Designing a minibinder for a bacterial GIY-YIG nuclease family protein

The binder covers a surface of this GIY-YIG nuclease family protein where helices rich in arginine and lysine meet strands bearing tyrosine and threonine, along with a loop of small residues that includes a proline. The binder is a helical protein of 69 residues, and its second helix supplies much of the starting interface.

Target sequence: MTYFVYVLRSERDGRCYTGITDNPERRLRQHNKGNSATPSTKNRGPFVLMHKERVANRCIARKREKYLKSGIGREFLKKKYAPL

Starting binder: MSKREEIAKLANEFESLLKENGYYESPDPLIDEAFEIISQAEWADEEYLDEYIKLLKKNIKKLKKKINQ

Here is the predicted structure of the unmutated complex.
């Protein structure tokens, strides 16, 4: 099974949203339409897909998601995607 | 119990139920949505905590109903 850890950036507030899914493009569309089950993305659209990692399964994705949401993981993303 | 502690308890319960009942690696889009809820509740901003508590409880109830069918 192919699974993903993904990071969206809100163009409205500049804040990131990290999640896991089997289809990041579908999930992005759901968040941008505002028909997501999660309150945290309401009225924050539009979002862009900033980062995507393919992983073997949901178990691995959950571990990686927790890392990317951590302080160390956020520094990793900041370093990778920050303009120099 | 703080709201963040309650969310942690509910999220762990929800994830454990999914694992125990063979749904953890299911490709079902409903399971994909379930993990979105768990994930986002664990890291929610203070202003959303009450809403996530309600959402977790609702989805745990729905899952238990599905298991009993």
């Amino acid at each position: 099974m192919t699974y993903f850890v993904y990071v969206l950036r809100s163009e409205r507030d500049g804040r990131c949203y990290t999640g896991i899914t089997d289809n990041p493009e579908r999930r992005l569309r759901q968040h941008n339409k505002g028909n997501s089950a999660t309150p945290s993305t309401k009225n924050r659209g539009p979002f862009v897909l900033m980062h995507k990692e393919r992983v073997a399964n949901r178990c691995i994705a959950r571990k990686r998601e927790k890392y990317l949401k951590s302080g160390i993981g956020r520094e990793f993303l900041k370093k990778k995607y920050a303009p120099l | 119990m703080s709201k963040r502690e309650e969310i942690a308890k509910l999220a762990n319960e929800f994830e454990s139920l999914l694992k125990e009942n063979g749904y953890y690696e299911s490709p079902d889009p409903l399971i994909d949505e379930a993990f979105e809820i768990i994930s986002q509740a664990e890291w929610a901003d203070e202003e959303y905590l009450d809403e996530y508590i309600k959402l977790l409880k609702k989805n745990i109830k729905k899952l238990k109903k599905k298991i009993n069918q």

All structures and binding outcomes here are computer predictions, not measurements. Each round changes the best design so far and is judged against it.

1. On the binder's second helix, D32 hydrogen-bonds to target Y3, T21 and the D22 backbone and forms salt bridges with R26 and R27. Binder E36 hydrogen-bonds to target Y6, Y17 and H31 and lies against R27 and T38. What do D32→E and E36→L do together? Prediction: Computed affinity rises, and both changes are kept. E32 retains the salt bridges and adds one with target R58, while L36 gives up the hydrogen bonds but still rests on R27 and T38. The longer acid may reach the arginines better, or leucine may be easier to bury than glutamate; this round cannot separate the two.

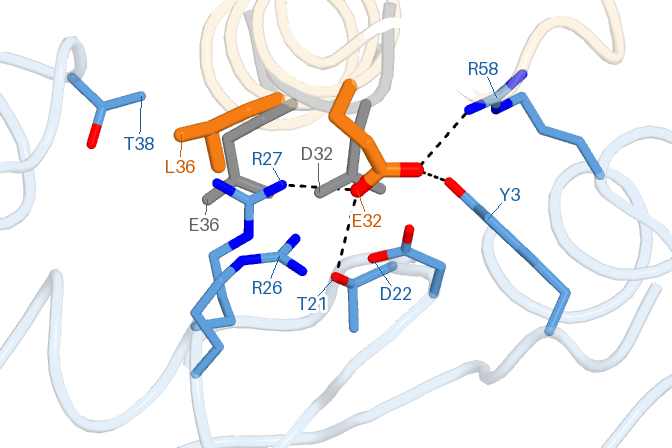
D32→E and E36→L, with old side chains in gray, new ones in orange, and target residues including R26, R27, T38 and R58 in blue. Here and below, any dashes link polar atoms that lie close in one sampled model; the text follows the consensus of the predictions, so the two can differ.

2. Binder L55, on the third helix, only grazes A37 and P39 in the target's loop. How does L55→Y fare? Prediction: Modelled affinity falls, so leucine stays. The tyrosine lies against both residues and hydrogen-bonds to the A37 backbone, but binder Q40 switches partners, and binder E47 and Y48 lose their links to target R44. A bulky ring here may nudge neighboring parts of the interface out of place.

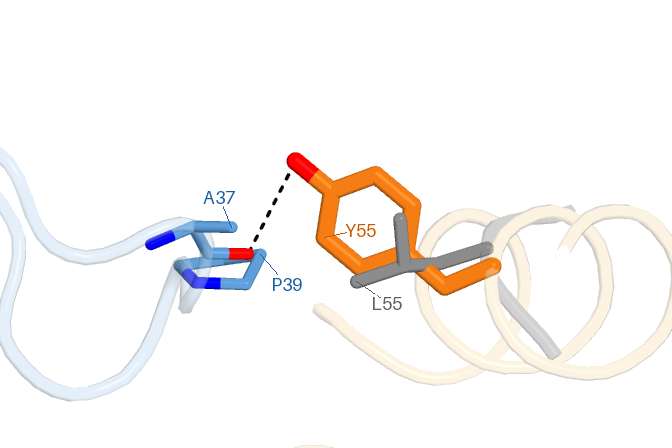
L55→Y beside target A37 and P39.

3. In the middle of the second helix, binder S39 hydrogen-bonds to target E65, K69 and the T18 backbone. What happens when S39→A removes its hydroxyl? Prediction: Expected affinity falls sharply, and the change is dropped. The variant cannot be placed reliably on the target. Alanine may suffer from leaving a nonpolar methyl among polar groups, with no side-chain hydrogen bond to compensate.

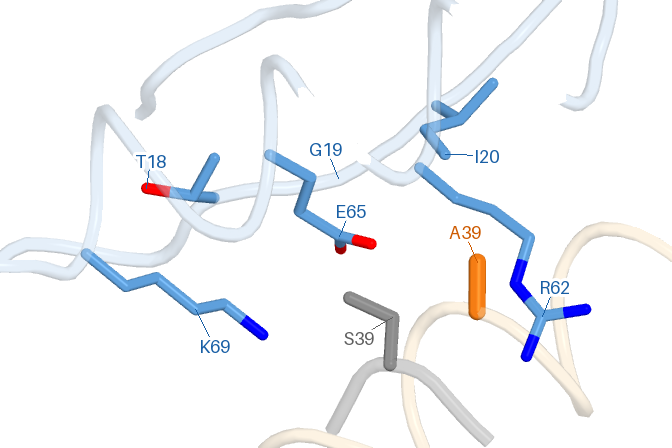
S39→A among target residues including T18, E65 and K69.

4. Binder W43, at the end of the second helix, leans on target K69 and R74. What follows from W43→T? Prediction: There is a large rise in computed affinity, and T43 is carried forward. Threonine still touches K69, and its backbone hydrogen-bonds to target R15. Next door, binder E42 gains a salt bridge with K69, although it also nears the target's acidic E65. The smaller side chain probably lets this end of the helix settle more snugly.

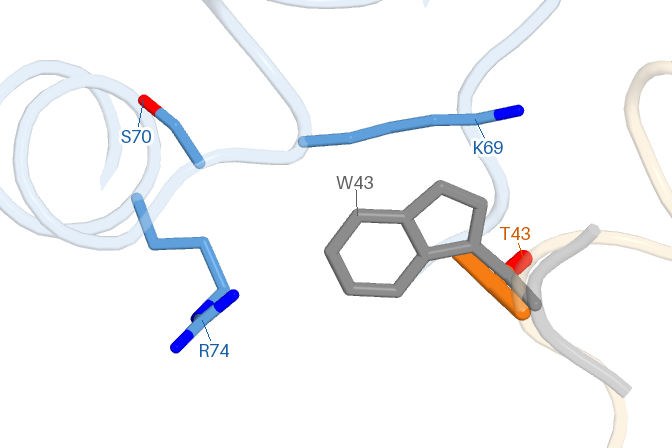
W43→T with target K69, S70 and R74.

5. Binder L55 still makes only glancing contact with target A37 and P39. What is the effect of L55→F, a ring without a hydroxyl? Prediction: Modelled affinity falls, and L55 remains. Phenylalanine covers target S36, A37 and P39, but other contacts go, including the hydrogen bond from binder Q40 to the target's T18 backbone. Both aromatic replacements gain contact locally and lose some elsewhere, which suggests that their bulk disturbs the fit.

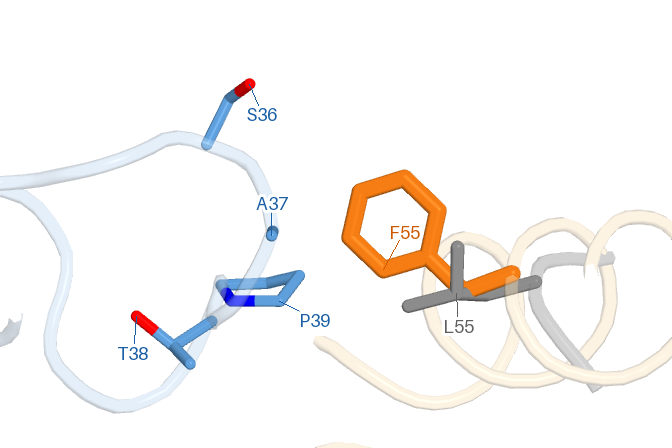
L55→F beside the target loop from S36 to P39.

6. From the second helix, binder Q40 hydrogen-bonds to the backbone of target T18 and rests against T38. Does the shorter amide of Q40→N make a difference? Prediction: Expected affinity falls, so glutamine is retained. Asparagine still touches T38 but bonds to target Y17 instead, and the hydrogen bonds from binder T43 to target R15 and from binder Y48 to target R44 disappear. Glutamine's extra length seems to suit the distance to the strand backbone.

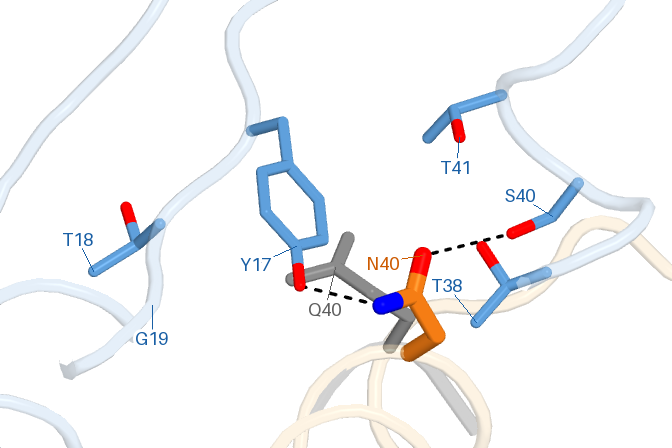
Q40→N with target residues including Y17, T18 and T38.

7. Binder E32 pairs with target R26, R27 and R58 and hydrogen-bonds to Y3 and T21. On the third helix, binder Y48 covers target P39 and S40 and bonds to R44. How do E32→S and Y48→S play out? Prediction: Computed affinity falls steeply, and neither change is kept. No dependable bound arrangement emerges. Serine has neither the acid's charge nor the ring's surface, and either loss could be responsible.

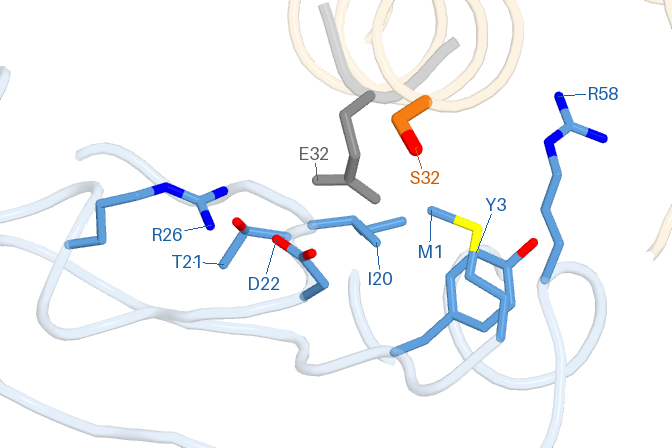
E32→S with target residues including Y3, T21, R26 and R58.

8. Binder Y52, on the third helix, lies across target T38, P39 and S40, hydrogen-bonding to the side chain and backbone of S40. What comes of Y52→S? Prediction: The result is a large fall in modelled affinity, so Y52 stays. The binder's position becomes uncertain. Serine also has a hydroxyl, but it is probably too short to reach S40, and it offers no ring to lay against the proline.

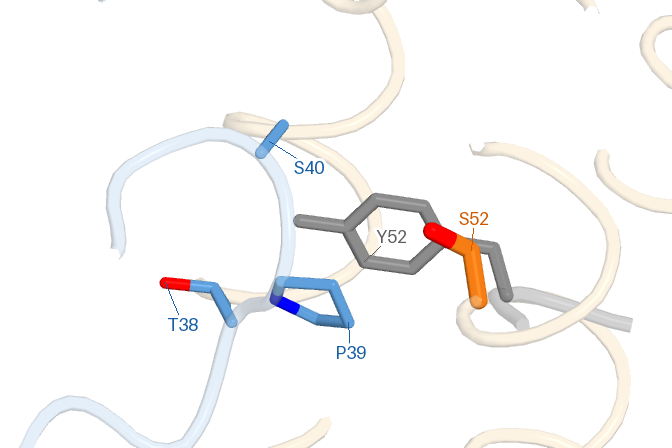
Y52→S, overlaid on the earlier design's pose, with target T38, P39 and S40.

9. On the first helix, binder E15 forms a salt bridge with target R62, while binder E32 engages target R26, R27 and R58. What if E15→L and E32→Q make both positions neutral? Prediction: Expected affinity falls a long way, and both glutamates stay. The model finds no convincing way to seat this variant. Glutamine keeps roughly the shape of glutamate, so lost attraction to the arginines is a plausible cause, though it cannot be pinned on either position.

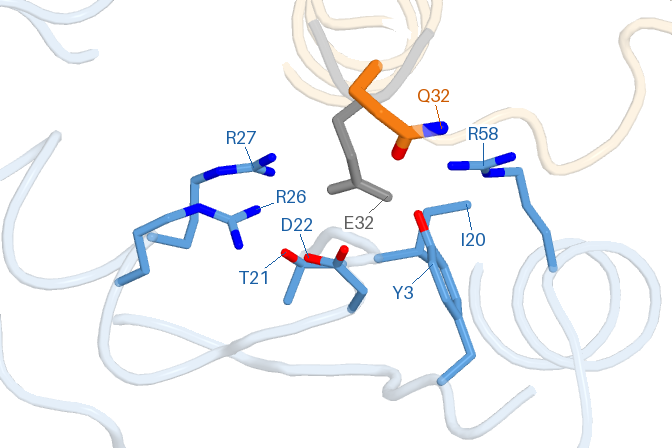
E32→Q, overlaid on the earlier design's pose, near target R26, R27 and R58.

10. Besides its salt bridges and hydrogen bonds, binder E32 presses against target Y3 and D22. How does a long, nonpolar side chain compare in E32→M? Prediction: Computed affinity falls sharply, and methionine is set aside. There is no trustworthy complex to inspect, but this change isolates position 32. It suggests that length is not enough, and that the arginines and hydroxyls here favor a carboxylate.

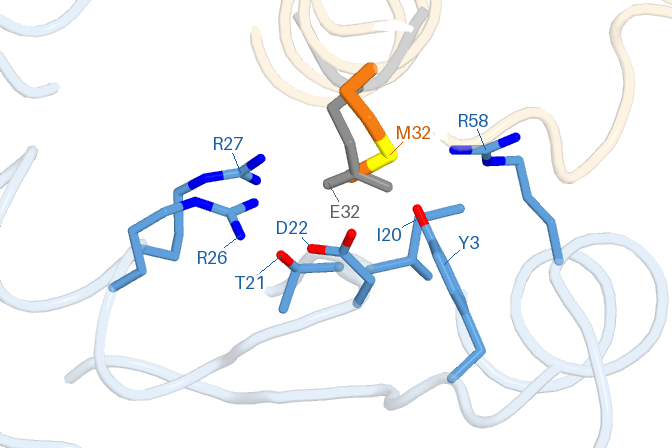
E32→M, superimposed on the earlier design's pose, near target Y3, T21, R26, R27 and R58.

11. In the loop before the second helix, binder E25 lies against target N57 and R58 and hydrogen-bonds to the backbone of R58 and C59. Where does E25→L lead? Prediction: Modelled affinity falls heavily, so E25 is retained. The variant has no well-defined placement. Glutamate probably caps the start of a target helix by accepting hydrogen bonds from exposed backbone NH groups, which a leucine side chain cannot do.

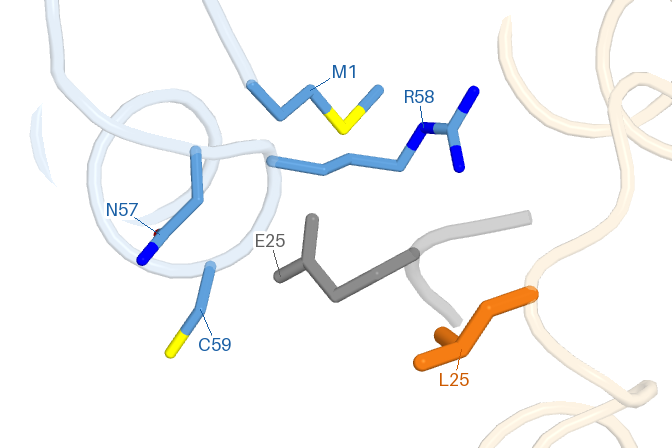
E25→L, overlaid on the earlier design's pose, with target N57, R58 and C59.

12. Binder E33, on the second helix, touches target A37. What does shortening it with E33→D do? Prediction: Expected affinity rises, and D33 joins the best design so far. The aspartate has no lasting contact with the target. The backbone of binder E32 gains a hydrogen bond to target R27, while binder S39 loses some of its hydrogen bonds and binder Y48 loses its bond to target R44. These contacts do not clearly explain the gain.

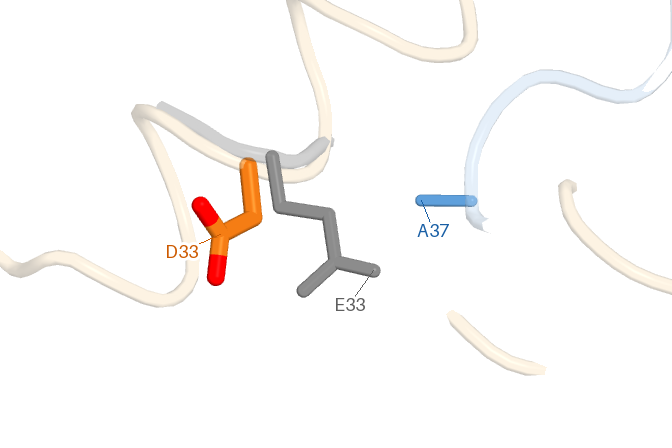
E33→D beside target A37.

13. Binder L36 sits against target R27 and T38. Does it matter if L36→I moves the side chain's branch closer to the backbone? Prediction: Computed affinity falls by a wide margin, and leucine stays. Isoleucine only brushes those residues, and binder E32 loses packing against target Y3 and D22, along with its bond to the D22 backbone. The new shape apparently fills the space less well and has no polar group to offer in exchange.

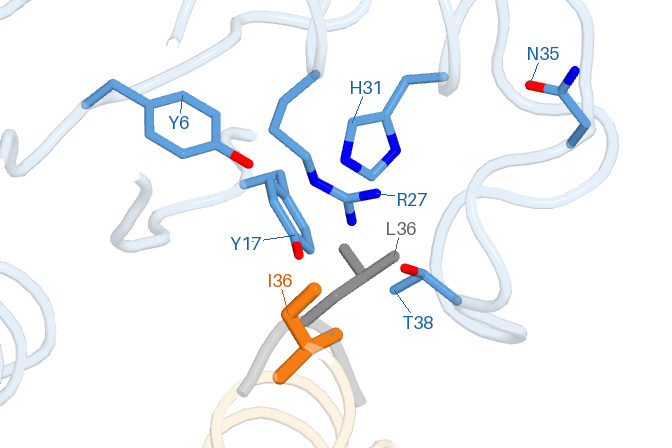
L36→I among target residues including Y17, R27, H31 and T38.

14. Binder L36 rests on target R27 and T38, and binder S39 now bonds to target E65 and, through its own backbone, to K69. What is the joint effect of L36→T and S39→G? Prediction: Modelled affinity is about level, and the best design so far stands. Threonine touches and hydrogen-bonds to R27, glycine keeps the backbone bond to K69, and binder D33 gains a salt bridge with R27. New polar contacts may offset the losses, and glycine may avoid the cost of burying alanine's methyl, but neither change is tested alone.

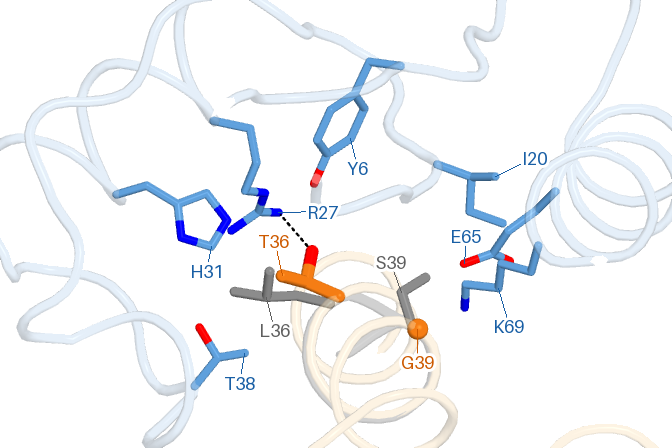
L36→T and S39→G with target residues including R27, T38, E65 and K69.

15. On the second helix, binder E42 forms salt bridges with target R62 and K69, close to E65. Binder Y48 lies on target P39 and S40. How does the design respond to E42→Q with Y48→F? Prediction: A steep fall in expected affinity rules the pair out. Q42 has only a hydrogen bond to R62, while F48 preserves the ring's packing. The lost salt bridges look the likelier cause, although the missing hydroxyl could contribute.

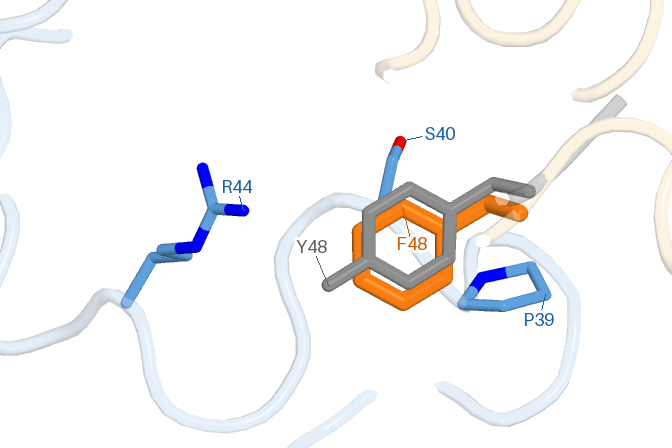
Y48→F with target P39, S40 and R44.

16. Binder A11, on the first helix, scarcely reaches target R62, and binder E51, on the third, touches target P39. What do A11→E and E51→D bring? Prediction: Computed affinity is essentially unchanged, and the changes are not adopted. E11 forms a salt bridge with R62, and D51 still touches P39, while binder E15 loses its packing against R62. Since that arginine already has acidic partners, another may add little.

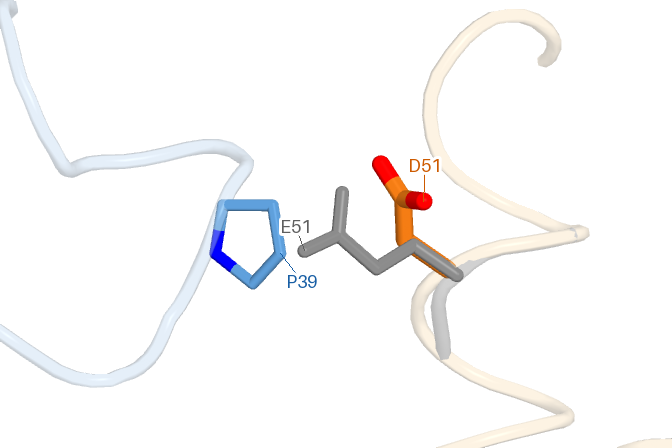
E51→D beside target P39.

17. Binder E42 is near both kinds of charge, with target R62 and K69 attracting it and target E65 repelling it. Which way does E42→K tip the balance? Prediction: Modelled affinity falls greatly, so E42 stays. No reliable bound structure results. Repulsion from R62 and K69 probably outweighs anything lysine could gain from E65.

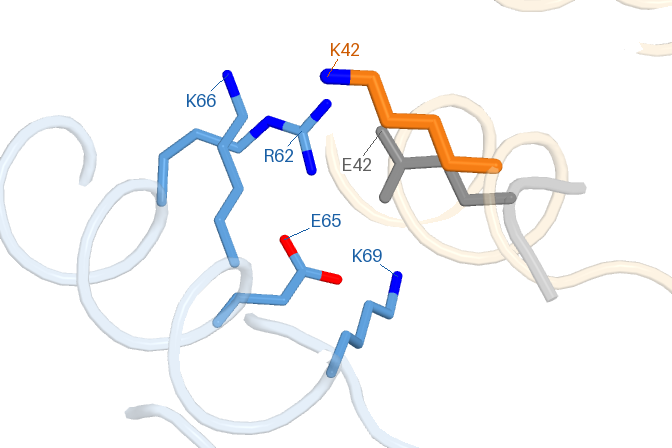
E42→K, superimposed on the earlier design's pose, with target R62, E65, K66 and K69.

18. Binder E32 meets target R26, R27 and R58 but also lies near the acidic D22. Binder Q40 bonds to the target's T18 backbone and touches T38. What results from E32→R with Q40→M? Prediction: Expected affinity falls sharply, and both changes are discarded. The model cannot settle on a placement. Arginine would face other arginines, and methionine lacks the amide that bonds to T18, so either or both may be responsible.

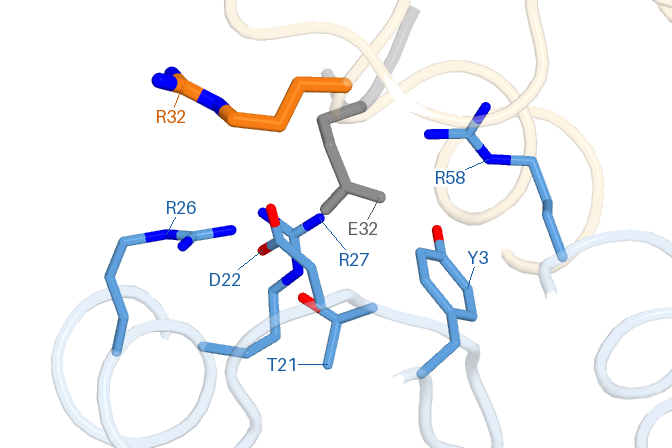
E32→R, overlaid on the earlier design's pose, near target D22, R26, R27 and R58.

The best design overall comes from round 12 and carries D32→E, E33→D, E36→L and W43→T. Its predicted affinity is far above that of the start, and its interface is modelled with confidence.

Final binder: MSKREEIAKLANEFESLLKENGYYESPDPLIEDAFLIISQAETADEEYLDEYIKLLKKNIKKLKKKINQ

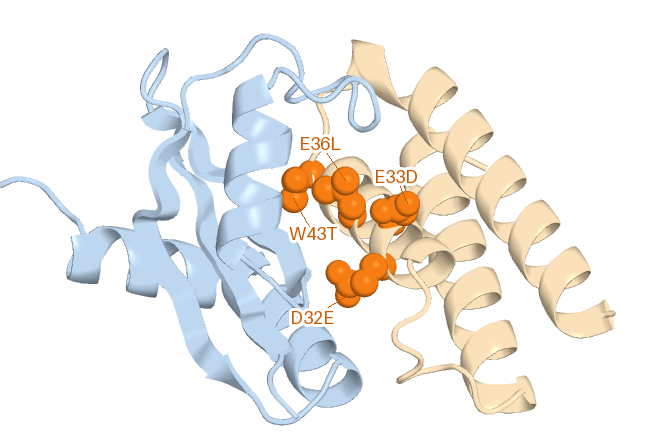
The whole final complex, with the target in pale blue, the binder in pale orange, and side chains that differ from the start as orange spheres.

On this target, the predictions favor well-placed acids. Glutamate at binder position 32 meets target R26, R27 and R58, glutamate at 42 pairs with R62 and K69, and glutamate at 25 bonds to the backbone of R58 and C59. Every variant that removes or reverses one of these charges has much lower predicted affinity. Binder E15 also pairs with R62, though its contribution is not isolated.

Along the binder's second helix, the predictions favor aspartate over glutamate at 33, leucine over isoleucine at 36, serine over alanine at 39, glutamine over asparagine at 40 and, strongly, threonine over tryptophan at 43. Threonine at 36 and glycine at 39 are tolerated as a pair. On the third helix, they favor keeping tyrosine at 52 against the target loop around P39, where binder Y48 also rests, and keeping leucine at 55, where aromatic rings add local contact yet lower the predicted affinity.